Side-chain changes in a nanobody designed against a Bacillus helix-turn-helix transcriptional regulator

The target is a helix-turn-helix transcriptional regulator from Bacillus, possibly a single domain of it: MEIDLSNLSLGEKLRLKRRLGNLSQVQLCLELGLSHTDVPVISQIENGHIEKLPKKFVEPINKYLDIKE

The starting nanobody, numbered sequentially along its chain, is: QVQLVESGGGVVQPGRSLRLSCAASGSISGIREVGWYRQAPGKQRELVASIRVALGITNYADSVKGRFTISRDNSKNTMYLQMNSLKPEDTAVYYCYAQKYVDTGPYHAGLESYWGQGTQVTVSS

Modelled complex:
């Protein structure tokens, strides 16, 4: 089955890729070099509660999702 | 718990190719890194190739760059090592390796490592 991701928000893409990779939110934080205190921020990003990515998260998340700004 | 099973080893002549396979089973969530190590008699176990799974970053020992290729088939939970242009110096027991995250709470995770039993690769005339 092929899934079209072109219409997904950043948070939806992040959640989908994380779940397809079988990672919890804390595991994703650690993998990206983020801190355990960033887990709530990852959750907010995935849920669409952040309009603009905070600077700390821009490069790690874009690289993880393979996205250019 | 993760079980790793290697296959594809054997005896080959110099210059030939082999493809090693590593099948993973068990609790395969949270995989951080997978790869291959080798150990020749009387030598320390050394990294051959690895993949940081979520990031897609591969790493190779200098001695195998350009000759060996590591890859994964996500649909089969299987990893491969394609070994081309084999040399007698590549003779060793090859071990499949995996490292996974294990959550210890909503904000904490540890790491666990798992090894296969090894498969012999012998390169000689």
């Amino acid at each position: 089955m092929e899934i079209d991701l072109s219409n997904l928000s950043l948070g939806e893409k992040l959640r989908l890729k994380r779940r397809l990779g079988n990672l919890s939110q804390v595991q994703l934080c650690l993998e990206l070099g983020l801190s355990h205190t960033d887990v709530p921020v990852i959750s907010q990003i995935e849920n669409g509660h952040i309009e603009k990515l905070p600077k700390k998260f821009v490069e790690p998340i874009n690289k993880y999702l393979d996205i250019k700004e | 718990q993760v079980q790793l099973v290697e296959s594809g080893g054997g005896v080959v002549q110099p210059g030939r190719s082999l493809r090693l396979s590593c099948a993973a089973s068990g609790s395969i969530s949270g995989i951080r890194e997978v790869g291959w190590y080798r150990q020749a008699p009387g030598k320390q176990r050394e990294l051959v190739a690895s993949i940081r799974v979520a990031l897609g970053i591969t790493n190779y020992a200098d001695s195998v760059k350009g000759r060996f290729t590591i890859s994964r088939d996500n649909s089969k939970n299987t990893m491969y090592l394609q070994m081309n242009s084999l040399k007698p110096e590549d003779t060793a027991v090859y071990y499949c390796y995996a490292q996974k995250y294990v959550d210890t709470g909503p904000y904490h995770a540890g790491l666990e490592s798992y090894w296969g039993q090894g498969t012999q690769v012998t390169v000689s005339s």

All structures here are modeled, so every effect on binding is a prediction rather than a measurement.

The first mutant changes binder Ile31 to Met in CDR1 and Arg52 to Leu in CDR2. Ile31 grazes target Leu23, while Arg52 forms a salt bridge with target Glu31. It ranks lower and cannot be placed reliably on the target. Leucine has no charge to offer the glutamate, a plausible cause, and the starting sequence remains the working design.

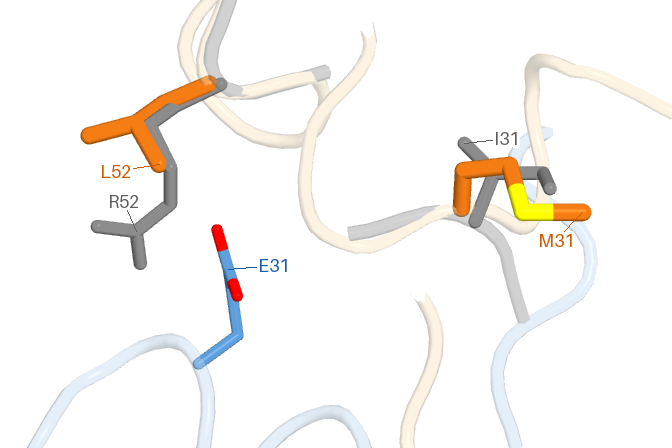
Arg52 to Leu and Ile31 to Met, overlaid on the earlier pose near target Glu31, with old side chains gray, new ones orange and target residues blue. Dashes in these pictures mark polar contacts in a single prediction; the discussion ignores those that don't recur across predictions.

In CDR3, Tyr101 to Arg is paired with Asp103 to Lys. Tyr101 lies against helical target residues Gln27, Leu30 and Glu31, hydrogen bonding to both the side chain and backbone of Glu31. Asp103 hydrogen bonds to target Ser24 and Gln27. The pair is predicted to be harmful, leaving the binding mode uncertain. Losing an aromatic face and a short hydrogen bond acceptor could each contribute.

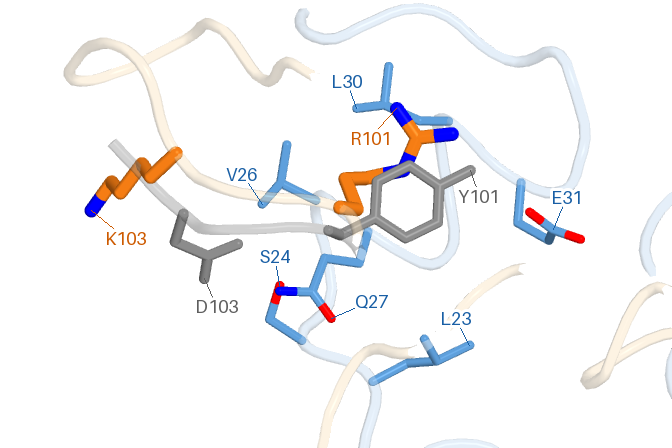
Tyr101 to Arg and Asp103 to Lys, overlaid on the earlier pose beside target Ser24, Gln27, Leu30 and Glu31.

Tyr101 to Arg is next combined with Arg32 to Gly in CDR1, where Arg32 also forms a salt bridge with target Glu31. Predicted affinity decreases, and no dependable complex emerges. An arginine at 101 apparently cannot make up for removing both of these partners of the glutamate.

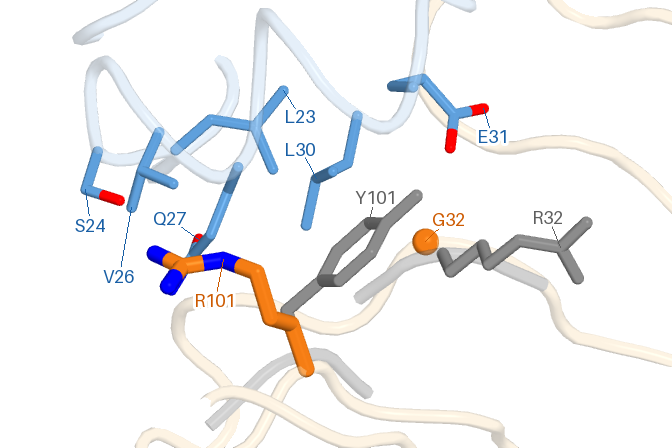
Tyr101 to Arg and Arg32 to Gly, overlaid on the earlier pose near target Gln27, Leu30 and Glu31.

Another mutant carries Ala54 to Lys in CDR2 and Gly105 to Ile in CDR3. Ala54 rests against target Glu31, and Gly105 has no lasting contact. These changes are expected to hurt, and the nanobody's position becomes unclear. Although lysine complements glutamate in charge, it may be too long here, or isoleucine may restrict a loop that needs glycine's flexibility.

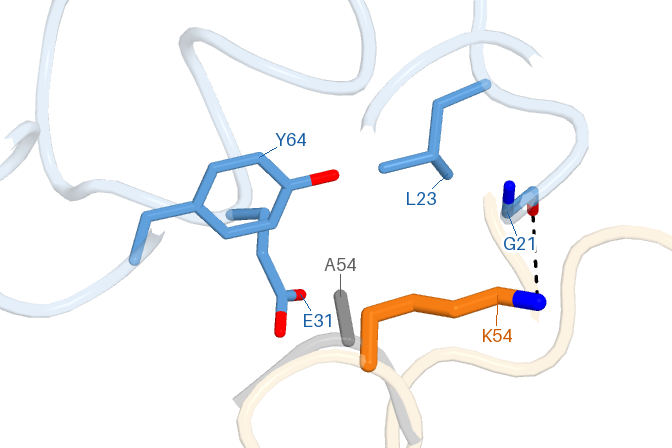
Ala54 to Lys, with target Leu23, Glu31 and Tyr64.

Tyr101 to Arg, at the contact with target Gln27, Leu30 and Glu31, now accompanies Tyr107 to Trp. Tyr107, also in CDR3, covers target Val39 and Pro40. The mutant ranks lower, without a trustworthy placement. Every mutant containing Arg101 has fared this way, so tryptophan itself cannot be judged.

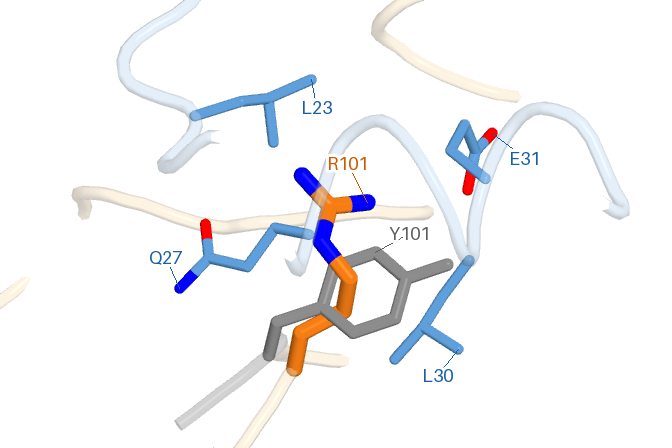
Tyr101 to Arg, overlaid on the earlier pose beside target Gln27, Leu30 and Glu31.

Tyr101 to Leu, Asp103 to Gly and Tyr107 to Asp together alter the CDR3 contacts with the target's Gln27 to Glu31 stretch, Ser24, and Val39 and Pro40. The combination is predicted to be damaging, and its contacts are unresolved. Leucine and glycine lack side-chain hydrogen bonding groups, and aspartate is probably a poor match for nonpolar valine and proline.

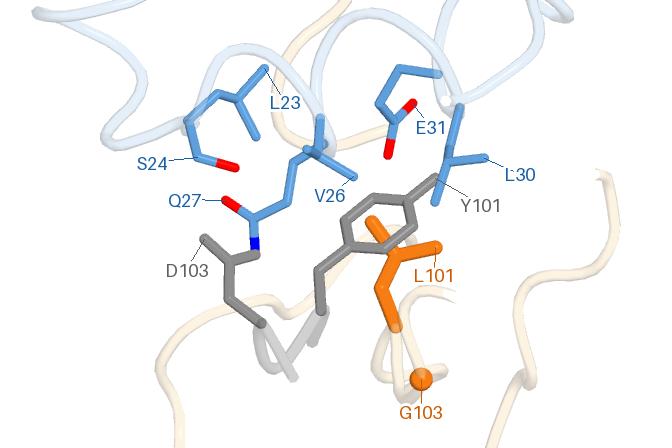
Tyr101 to Leu and Asp103 to Gly, with target Ser24, Gln27, Leu30 and Glu31.

Binder Gly30 to Asp is tested with Asp103 to Gln. Gly30, in CDR1, makes a backbone-to-backbone hydrogen bond with target loop residue Asn22, and Asp103 bonds to target Ser24 and Gln27. Predicted affinity decreases, with no well-defined complex. A side chain at 30 might disturb the close backbone approach, while glutamine is longer than aspartate and lacks its charge.

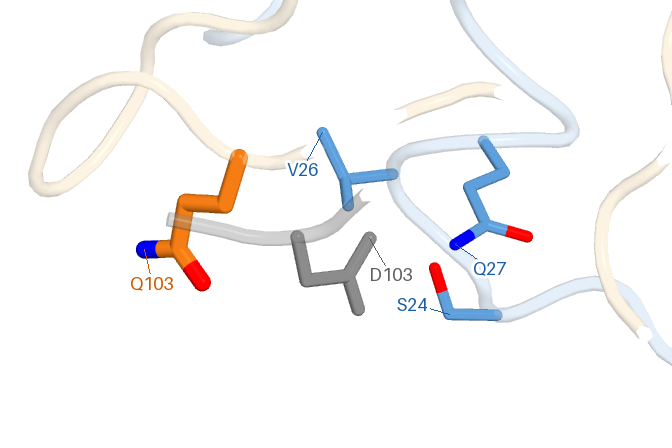
Asp103 to Gln, overlaid on the earlier pose near target Ser24, Val26 and Gln27.

The same contacts with target Asn22, Ser24 and Gln27 are varied by Gly30 to Asn and Asp103 to Arg. This pair also ranks lower and leaves the orientation in doubt. A neutral residue at 30 does not rescue it, and arginine, a hydrogen bond donor, is unlikely to reproduce aspartate's role as an acceptor.

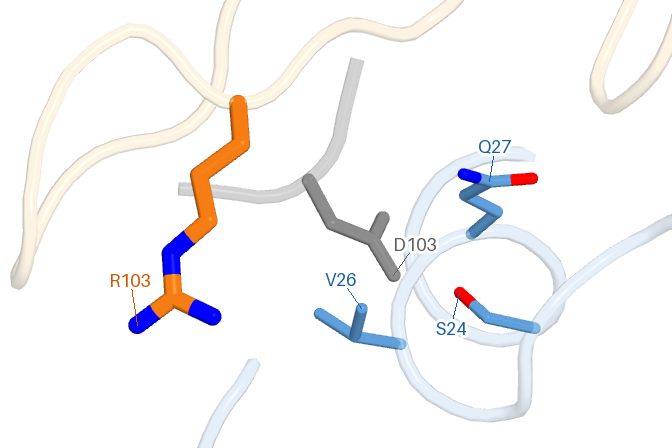
Asp103 to Arg, overlaid on the earlier pose near target Ser24, Val26 and Gln27.

Arg32 to Gln and Leu55 to Phe both involve target Glu31, which pairs with the arginine and touches the CDR2 leucine. The mutant is expected to hurt binding, and the model cannot settle its position. Glutamine, like glycine earlier, gives up the salt bridge, and a rigid ring may fit less well than leucine.

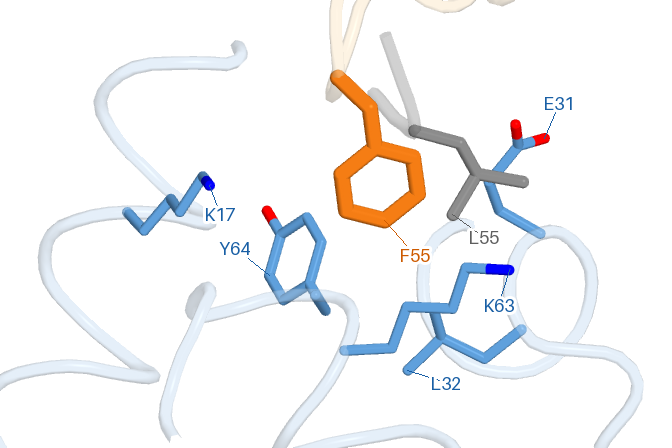
Leu55 to Phe, with target Glu31, Leu32, Lys63 and Tyr64.

The next changes are Ser29 to Thr in CDR1, and Tyr101 to Ser and Ala109 to His in CDR3. Ser29 brushes target Asn22, and Ala109 lightly meets target Gln27 and Leu30, which Tyr101 contacts along with Glu31. The set is predicted to be harmful and yields no reliable arrangement. Serine keeps a hydroxyl but loses the ring, and the results with Arg, Leu and Ser suggest that position 101 needs both.

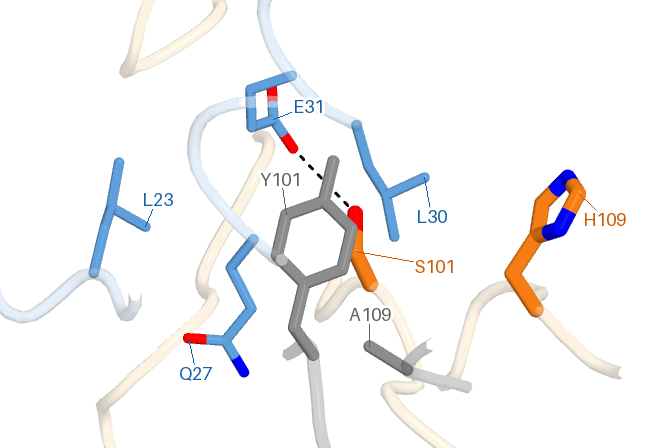
Tyr101 to Ser and Ala109 to His, with target Gln27, Leu30 and Glu31.

Ser29 to Phe comes with Ile57 to Thr in CDR2 and Gly110 to Glu in CDR3. Ser29 only skims target Asn22, and the other positions make no steady contact. Predicted affinity increases greatly, and this mutant becomes the working design. Phe29 lies across target loop residues Asn22, Leu23 and Ser24, while Thr57 and Glu110 remain unengaged and binder Ala54 loses its contact with target Glu31. The ring probably buries surface that serine could not reach, although its effect is not isolated.

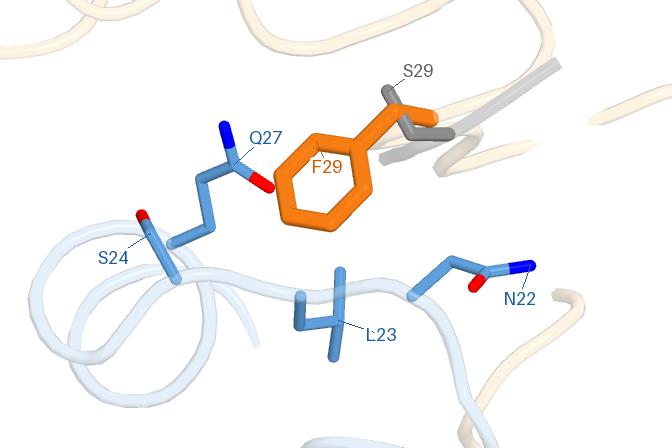
Ser29 to Phe, with target Asn22, Leu23, Ser24 and Gln27.

On this background, Gly56 to Lys and Thr58 to Ile alter CDR2 residues that have no consistent contact with the target. The pair is predicted to be advantageous and joins the working design. Lys56 reaches Ile67 and Glu69 in the target's C-terminal tail, whereas Ile58 stays out of contact. Lysine may suit this spot because its hydrocarbon stem can lie against isoleucine while its charge complements glutamate.

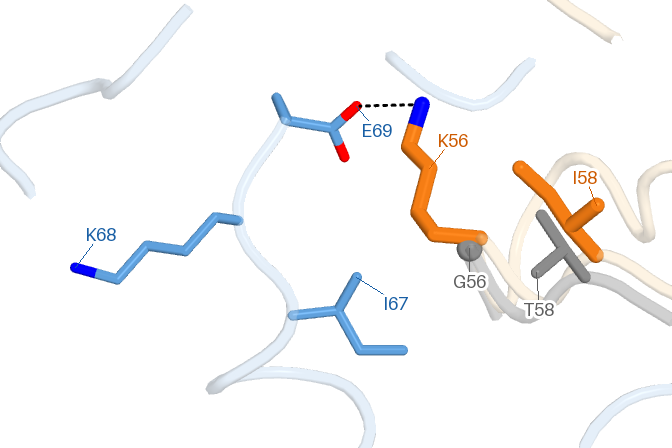
Gly56 to Lys and Thr58 to Ile, with target Ile67, Lys68 and Glu69.

Ile28 to Leu in CDR1 is paired with Thr104 to Val in CDR3. Ile28 has a marginal contact with target Asn22, and Thr104 has no persistent one. The mutant ranks higher, so both changes are carried forward. Neither new residue steadily touches the target, and the contacts do not explain the gain.

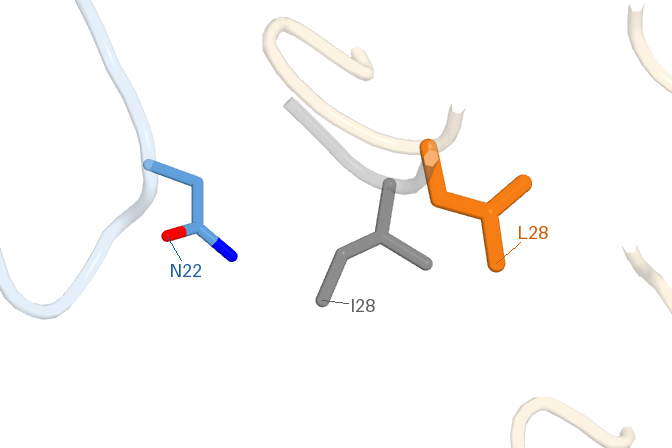
Ile28 to Leu, with target Asn22.

A further mutant combines Arg52 to Lys, Leu55 to Asn and, in CDR3, Pro106 to Trp. Arg52 and Leu55 engage target Glu31, and Pro106 just reaches target Val26 and Val39. Predicted affinity decreases sharply, and the binding mode is no longer defined. Lysine keeps the charge but may miss arginine's geometry, asparagine gives up nonpolar surface, and removing proline could reshape the loop.

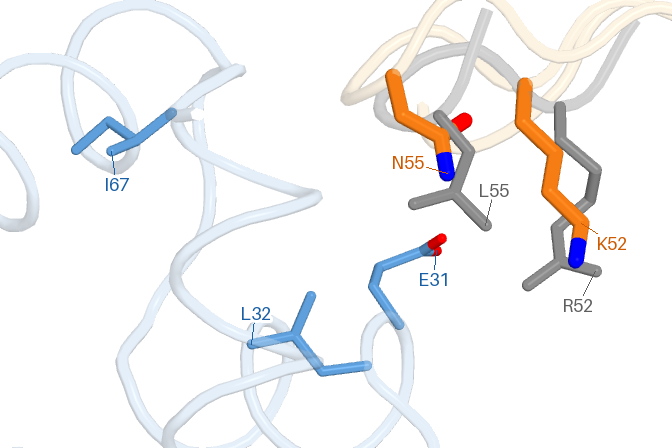
Leu55 to Asn and Arg52 to Lys, with target Glu31, Leu32 and Ile67.

Leu55 to Trp and Asp103 to Tyr introduce aromatic rings. Leu55 sits against target Glu31, while Asp103 bonds to target Ser24 and Gln27 and now also rests on Gln27. The pair is predicted to be highly damaging, with no credible placement. Given the earlier substitutions at both sites, each probably needs a particular shape and polarity that added bulk cannot supply.

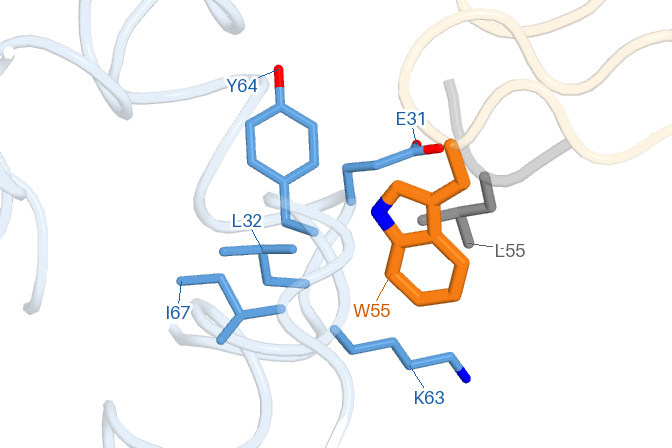
Leu55 to Trp, with target Glu31, Leu32, Tyr64 and Ile67.

Phe29 to Leu and Gly30 to Lys are combined with Gln99 to Glu in CDR3. Phe29 covers target Asn22, Leu23 and Ser24, Gly30 bonds to the Asn22 backbone, and Gln99 has no stable contact. This mutant ranks far lower, and its interface cannot be assigned. Leucine may cover less of the loop, and lysine, like aspartate and asparagine, may disrupt the backbone pairing at 30.

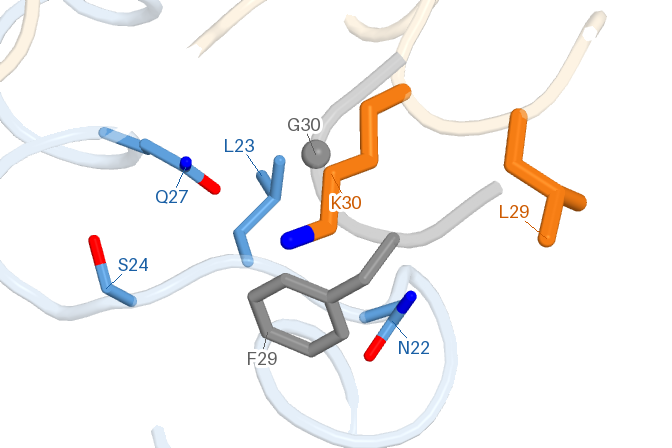
Gly30 to Lys and Phe29 to Leu, with target Asn22, Leu23, Ser24 and Gln27.

The best design overall carries Ile28 to Leu, Ser29 to Phe, Gly56 to Lys, Ile57 to Thr, Thr58 to Ile, Thr104 to Val and Gly110 to Glu. It ranks far higher than the start, with moderate confidence in its modeled interface, where Lys56 also forms a salt bridge with target Glu69. Its sequence is: QVQLVESGGGVVQPGRSLRLSCAASGSLFGIREVGWYRQAPGKQRELVASIRVALKTINYADSVKGRFTISRDNSKNTMYLQMNSLKPEDTAVYYCYAQKYVDVGPYHAELESYWGQGTQVTVSS

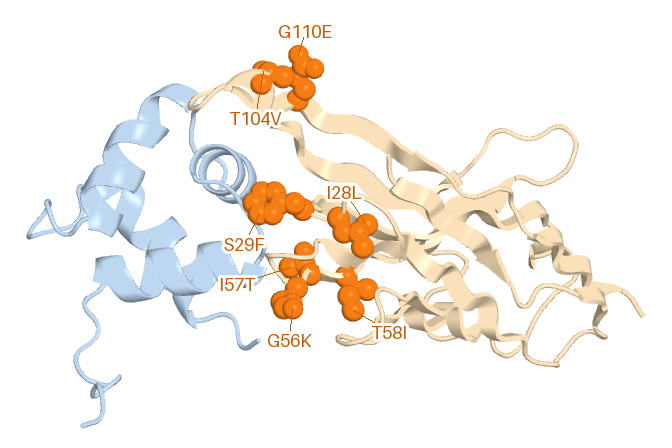
The whole final complex, with the target pale blue, the binder pale orange and side chains that differ from the start as orange spheres.

The predictions favor a binder that surrounds target Glu31 with arginines at 32 and 52, a leucine at 55 and a tyrosine at 101, whose ring also covers target Gln27 and Leu30. They favor a short acidic residue at 103 for target Ser24 and Gln27, and an aromatic at 107 over target Val39 and Pro40. At the edges, they favor phenylalanine at 29 and glycine at 30 against the target's Asn22 loop, and a long, positive side chain at 56 toward target Ile67 and Glu69. Because changes always came in groups, these individual preferences are inferences. The modeled results argue against adding a side chain at 30, removing either arginine or the Tyr101 ring, and resizing residue 55 or 103. Every predicted gain came from changing positions with little or no contact while keeping the existing hydrogen bonds and salt bridges.